The binder covers a loop-rich surface on the S subunit of a Lysinibacillus restriction endonuclease, possibly a single domain of that protein. The patch mixes exposed hydrophobic side chains with charged and polar groups.

Target sequence: MCFLQLGDIADIRSGMVITRKKAMNKNEVKATYDMFTLKNVDALNEPFEQFQSNGVLSPQHFTEEGDILFRLNYPYSATYIDASKKQLLIPSTFAVIKVQVDFFLPEYVAWYLNTAFAKKELEKGQSGTKIPSTNKTTLNAIPIEQIAIEKQRSIVQLYKLHLQEKQLLTSLIEEKEKLFQAQTNKVLQGI

Starting design, a 93-residue minibinder: MDDEEYIEFYKFRLEMIDRKLIRLKEYIESSDDDDDDEEDKEEKLEIIEELREIIKRLLRMLDNGDEDLNLEIVFKYILFFREDVKDLRRQVR

Predicted starting complex, target first:
């Protein structure tokens, strides 16, 4: 098995401390941006939060296709940024991971960072009374398995299908819960 | 709560955040450096001082009853500052 450290194949930086540029009133607003938040990590098609800036922000603070946004507080998650999620302001809640080599697919790296193996590496040493967090140093040290690019593509396709199925099943569970609550309320009112 | 109780509560919250930023600044200043860490350290210290200046401005506006500042905006700043302190602490570990 061949492993490389994440920091050897990718650049990792923190998102922006957006409070520095928050407008205090309507007269200060110079630009309004869509922002990636925790609401967008686990839900497809959630609207993006609006951020009212007192200045025009540099392009470096926004998502690009191929970026991986990593949630730095437990529960850890990696989100691959496709073309539909580009140009979103990135707050310091997230790290931005940019794969710099062509023998790793960014979507494969995002999948790998979401595996139980990678999460075990992030969480090791703590059976704790505190919710763990991680940092850039720990992220850089995560071992990523190097496999053939064709295998990476196969995993990415399976992962995309898995995420779609998971979303559909979650939606079904939510609808069935609503139905059950409505049914029990109807019985309660009938008594 | 009436507006006066919200103002005193938000001033207290802003002052507590400012104290946390002071402690974080002191922690960063006491750490050992090399050349690569020094530039990153200076950036973090600049961010902290910038956040502290924003807090001072908010406190002055609350004391003066500035009509351009509403309490909903102050509350949003407090939420952002709390996340900023967490995020900065994480970066310096």

The binder's second and third helices make most of the contact, around target residues V17 to M24, S92 and N135. Each step makes substitutions in the binder and is compared with the running best. All structures and outcomes here are computed predictions, plausible but unverified by experiment.

What's the binding verdict on D84E with D87L?

Prediction: much weaker binding. In the starting design's third helix, D84 hydrogen-bonds to target T19 and rests against V17, while D87 bonds to target S92 and the T93 backbone. The variant cannot be placed reliably on the target. Glutamate may overreach, and leucine's side chain cannot hydrogen-bond, so either could be responsible.

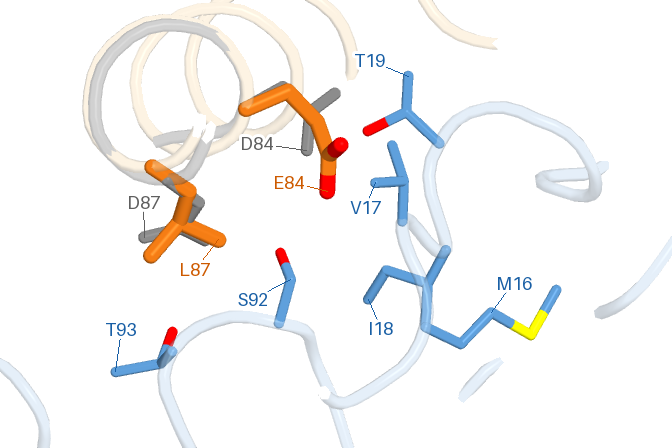
D84E and D87L laid onto the earlier pose, with old side chains gray, new ones orange, and target residues including V17, T19, S92 and T93 blue. Throughout, dashed lines are the polar contacts of just the one model drawn; only those that persist from model to model count as bonds in the text.

Do M16E and D68N favor or disfavor binding?

Prediction: they disfavor it. Binder position 16, in the first helix, has no lasting target contact as either residue. Loop residue D68 only grazes target M24 and N25, whereas N68 settles against N25. These contacts don't explain the decline, and the starting design stays.

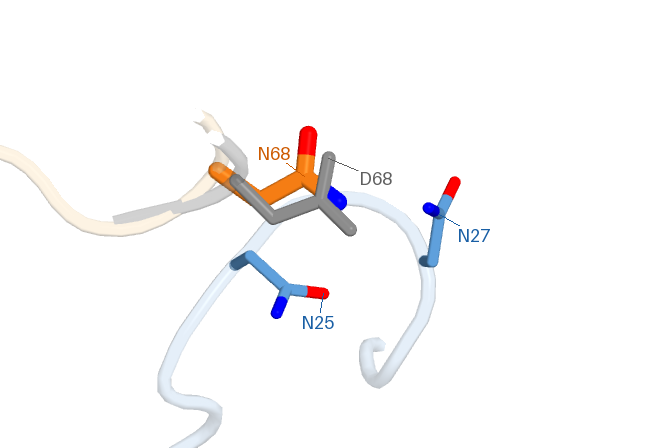
D68N near target N25 and N27.

Are I73T and Q91E a help, a hindrance, or neither?

Prediction: a help. In the third helix, the smaller, more polar T73 keeps isoleucine's contact with target M24. Position 91 shifts from brushing target S14 and S92 to brushing N135 and K136, and binder R90 gains a hydrogen bond to the target's T134 backbone. A negative charge near K136 plausibly contributes, though the two substitutions aren't separated. Both enter the running best.

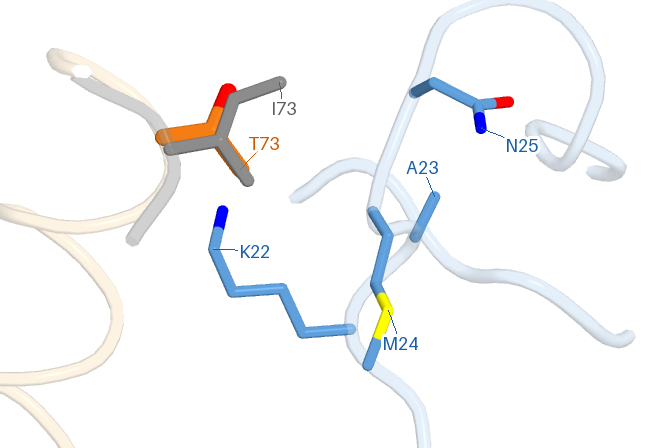
I73T beside target residues K22 to N25.

Is the variant with L58I and D68R a weaker or stronger partner?

Prediction: far weaker, it appears. L58, in the second helix, lies against target M24, but isoleucine hardly reaches it. R68 loses the loop's faint contact with M24 and N25, and binder F80 parts from target F51. Poorer cover for the hydrophobic methionine is one possible cause.

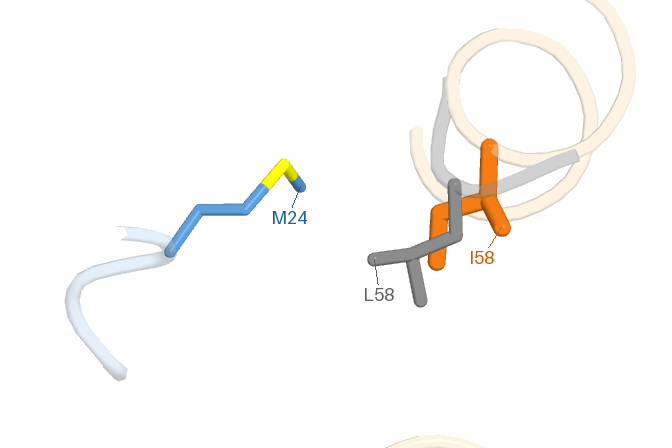
L58I beside target M24.

What's the verdict on I47E with T73L?

Prediction: much weaker binding. I47, in the second helix, nestles against target V17 and R20, and T73 touches target M24. With both replaced, the model finds no dependable arrangement. Leucine ought to suit a methionine neighbor, so a charge beside V17 seems the likelier problem, although neither is tested alone.

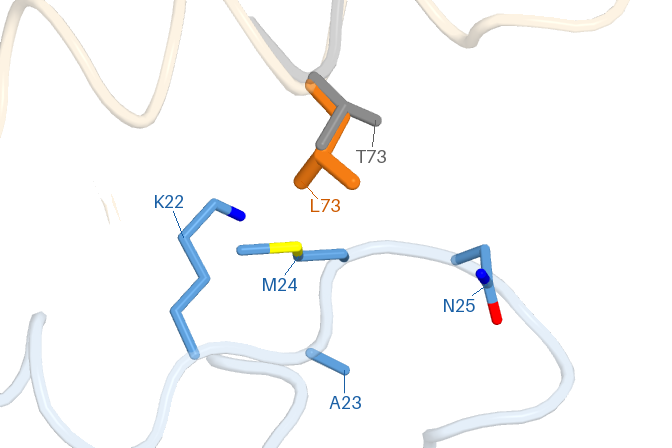
T73L laid onto the earlier pose, near target residues K22 to N25.

Do E50D and F80N favor or disfavor binding?

Prediction: they favor it. The shorter D50, in the second helix, keeps the salt bridge to target R20 and also lies against that side chain. In the third helix, F80 touched target I18, T19, K22 and F51, while N80 touches only T19. Binder T73 lets go of target M24.

Meanwhile, binder E91 settles against target N135 and K136, and the R90 backbone bonds to N135. Removing a bulky ring may let the helix sit better at its far end, but the credit belongs to the pair. Both join the running best.

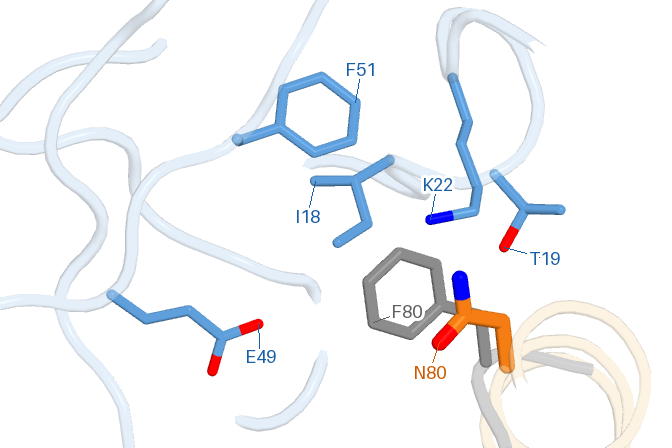
F80N among target I18, T19, K22 and F51.

Would D84E with R90N help, hinder, or do neither?

Prediction: a major hindrance, leaving no trustworthy binding position. Besides D84's hold on target V17 and T19, this disturbs a hub in the third helix. Binder R90 lies along target L72 and S133 to N135, and its side chain hydrogen-bonds to N73 and the S92 and T134 backbones. Asparagine probably lacks the reach for that. D84E has now been in two poor variants, each time with company.

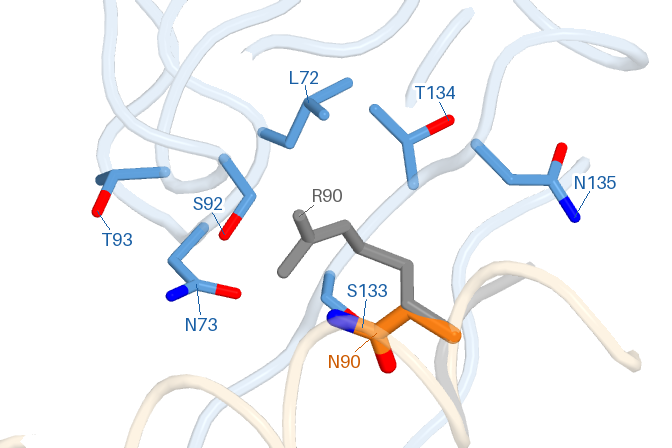
R90N laid onto the earlier pose, near target L72, N73, S92 and S133 to N135.

Do E46Q and R57M make a weaker or stronger partner?

Prediction: a far weaker one, with no clear docking position. In the second helix, E46 forms a salt bridge with target R20, while R57 pairs with target E28 and leans on M24. Both replacements are neutral. Methionine could preserve the hydrophobic contact, so the missing charge pairs are a reasonable explanation.

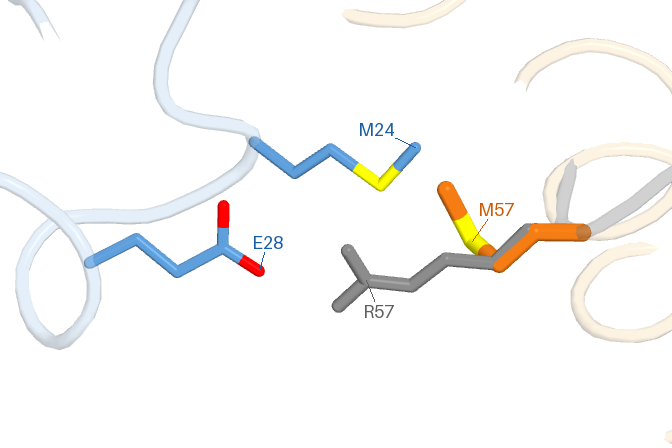
R57M laid onto the earlier pose, beside target M24 and E28.

What's the verdict on M16E and D68N in the current running best?

Prediction: no real change. Binder position 16 again has no steady partner, and position 68 skims target N25 as either residue. The pair that hurt the starting design looks harmless here, suggesting its effect depends on the surrounding sequence. It isn't carried forward.

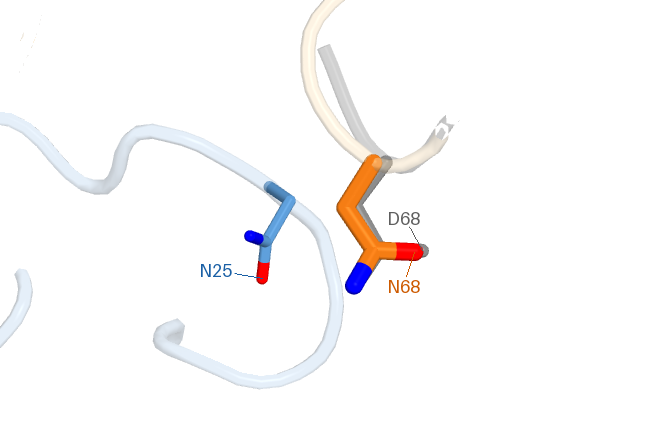
D68N beside target N25.

Does I47L with D68N favor or disfavor binding?

Prediction: it strongly disfavors binding. L47 still meets target V17 and R20, and N68 remains marginal, near target M24 and N25. However, binder L51 and D84 lose touch with V17, and the R90 backbone loses its bond to target N135. Since D68N was just tolerated alongside M16E, suspicion falls on leucine's different branching.

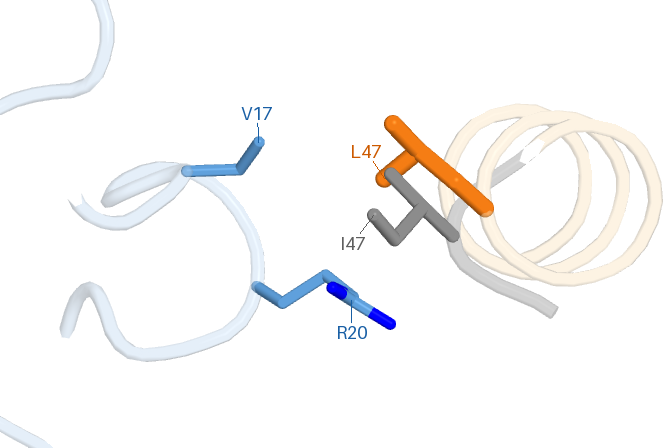
I47L beside target V17 and R20.

Are K86R and D87E a help, a hindrance, or neither?

Prediction: neither, really. In the third helix, R86 rests on target I131, which lysine only brushed. E87 keeps the hydrogen bond to target S92 and adds one to the T93 backbone. Binder D68, T73 and E83 also gain contacts, with target N25, M24 and N73 respectively.

Yet the V17 and N135 contacts lost in the previous step vanish here too. Gains may offset losses, or those losses may not explain the earlier drop. The running best is unchanged.

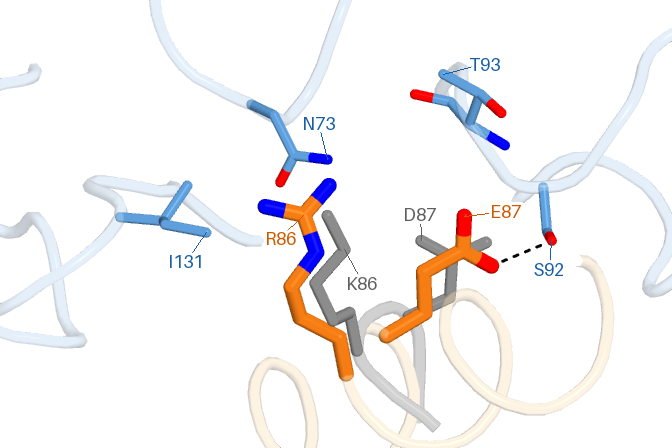
K86R and D87E near target N73, S92, T93 and I131.

Is the variant with F81S and E91Y a weaker or stronger partner?

Prediction: much weaker, apparently, and its placement is uncertain. In the third helix, F81 covers target T19, and E91 sits against target N135 and K136. Serine gives up a large hydrophobic surface, while tyrosine adds bulk and removes the charge near the lysine. Either could be costly.

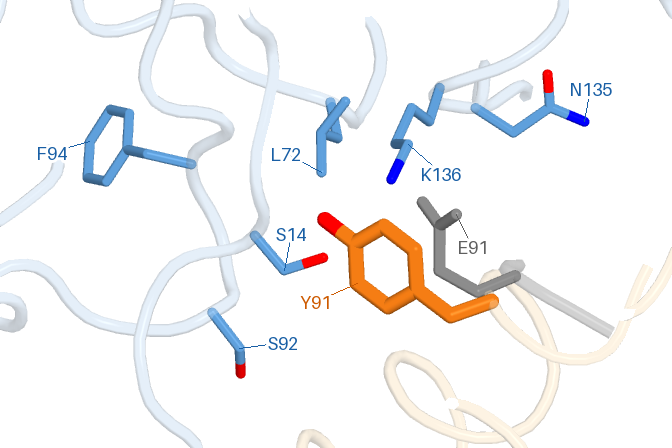
E91Y near target S14, S92, N135 and K136.

What's the binding verdict on D50L with R93N?

Prediction: much weaker binding, without a convincing bound structure. D50 pairs with target R20, and R93, at the binder's tip, touches and hydrogen-bonds to target S127. Leucine cannot form the salt bridge, and asparagine may fall short of the serine, potentially loosening both ends of the interface.

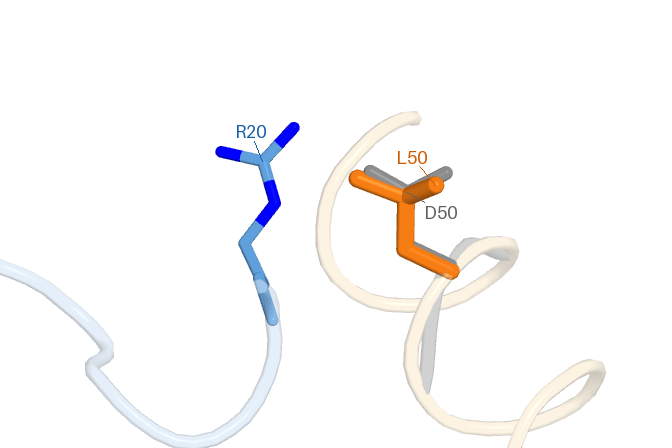
D50L laid onto the earlier pose, beside target R20.

Do I54L and R90L favor or disfavor binding?

Prediction: they sharply disfavor it. In the second helix, position 54 moves from target R20 to T19, while binder L51 picks up R20. L90 retains only a contact with target S133, losing all of arginine's hydrogen bonds. Binder Y77 loses its bond to the target's K22 backbone, and E91 leaves target N135 and K136 for S14. The dismantled R90 network is the likeliest cause, though I54L may contribute.

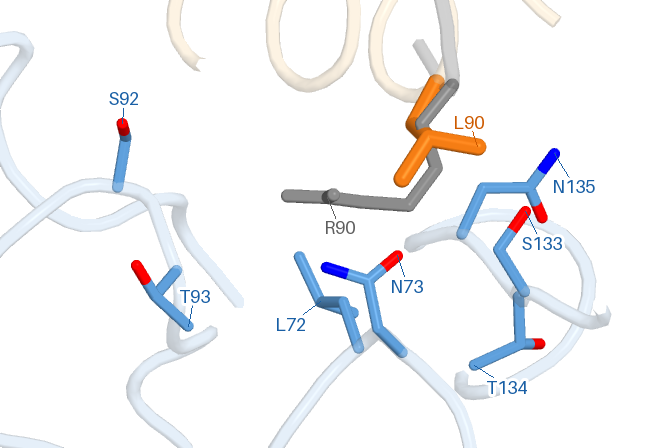
R90L among target L72, N73, S92 and S133 to N135.

Would Y77K with R90N be a help, a hindrance, or neither?

Prediction: a severe hindrance. Y77, in the third helix, spreads its ring across target T19, K22 and M24 and hydrogen-bonds to the K22 backbone. Lysine lacks that flat surface and brings a positive charge toward K22. With binder R90 also shortened, the model cannot settle on a complex, and the running best stands.

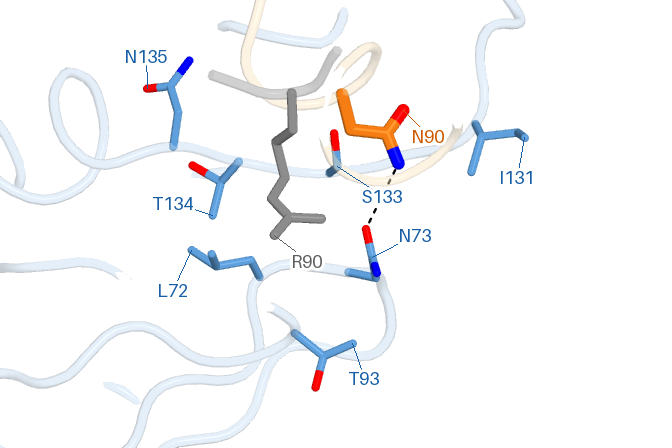
R90N near target L72, N73 and S133 to N135.

The best design overall carries E50D, I73T, F80N and Q91E, and is predicted to bind much better than the start.

Final sequence: MDDEEYIEFYKFRLEMIDRKLIRLKEYIESSDDDDDDEEDKEEKLEIIEDLREIIKRLLRMLDNGDEDLNLETVFKYILNFREDVKDLRREVR

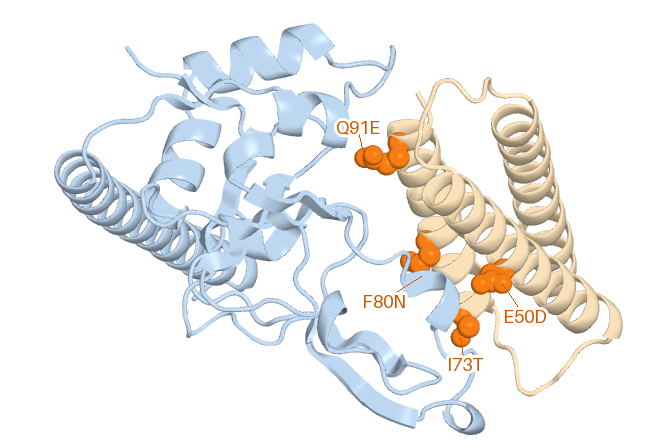
The final complex, with the target pale blue, the binder pale orange, and side chains that differ from the start as orange spheres.

What does this target want? Because substitutions came in pairs, individual preferences are inferences. Around target V17 to M24, the predictions favor a hydrophobic face built from binder I47, L51, I54 and L58, with aromatic Y77 and F81. They favor complementary charges around it: acids at binder 46 and 50 for target R20, and arginine at 57 for target E28. Smaller polar residues fit at binder 73 and 80.

Along the rest of the third helix, the predictions favor hydrogen bonding: aspartate at binder 84 for target T19, either acid at 87 for S92, and glutamate at 91 beside K136. Arginine is favored at binder 93 and especially at 90, where every variant that replaced it fared far worse. The models argue against neutralizing the salt bridges, stripping away the aromatics at 77 and 81, or assuming that leucine and isoleucine are interchangeable.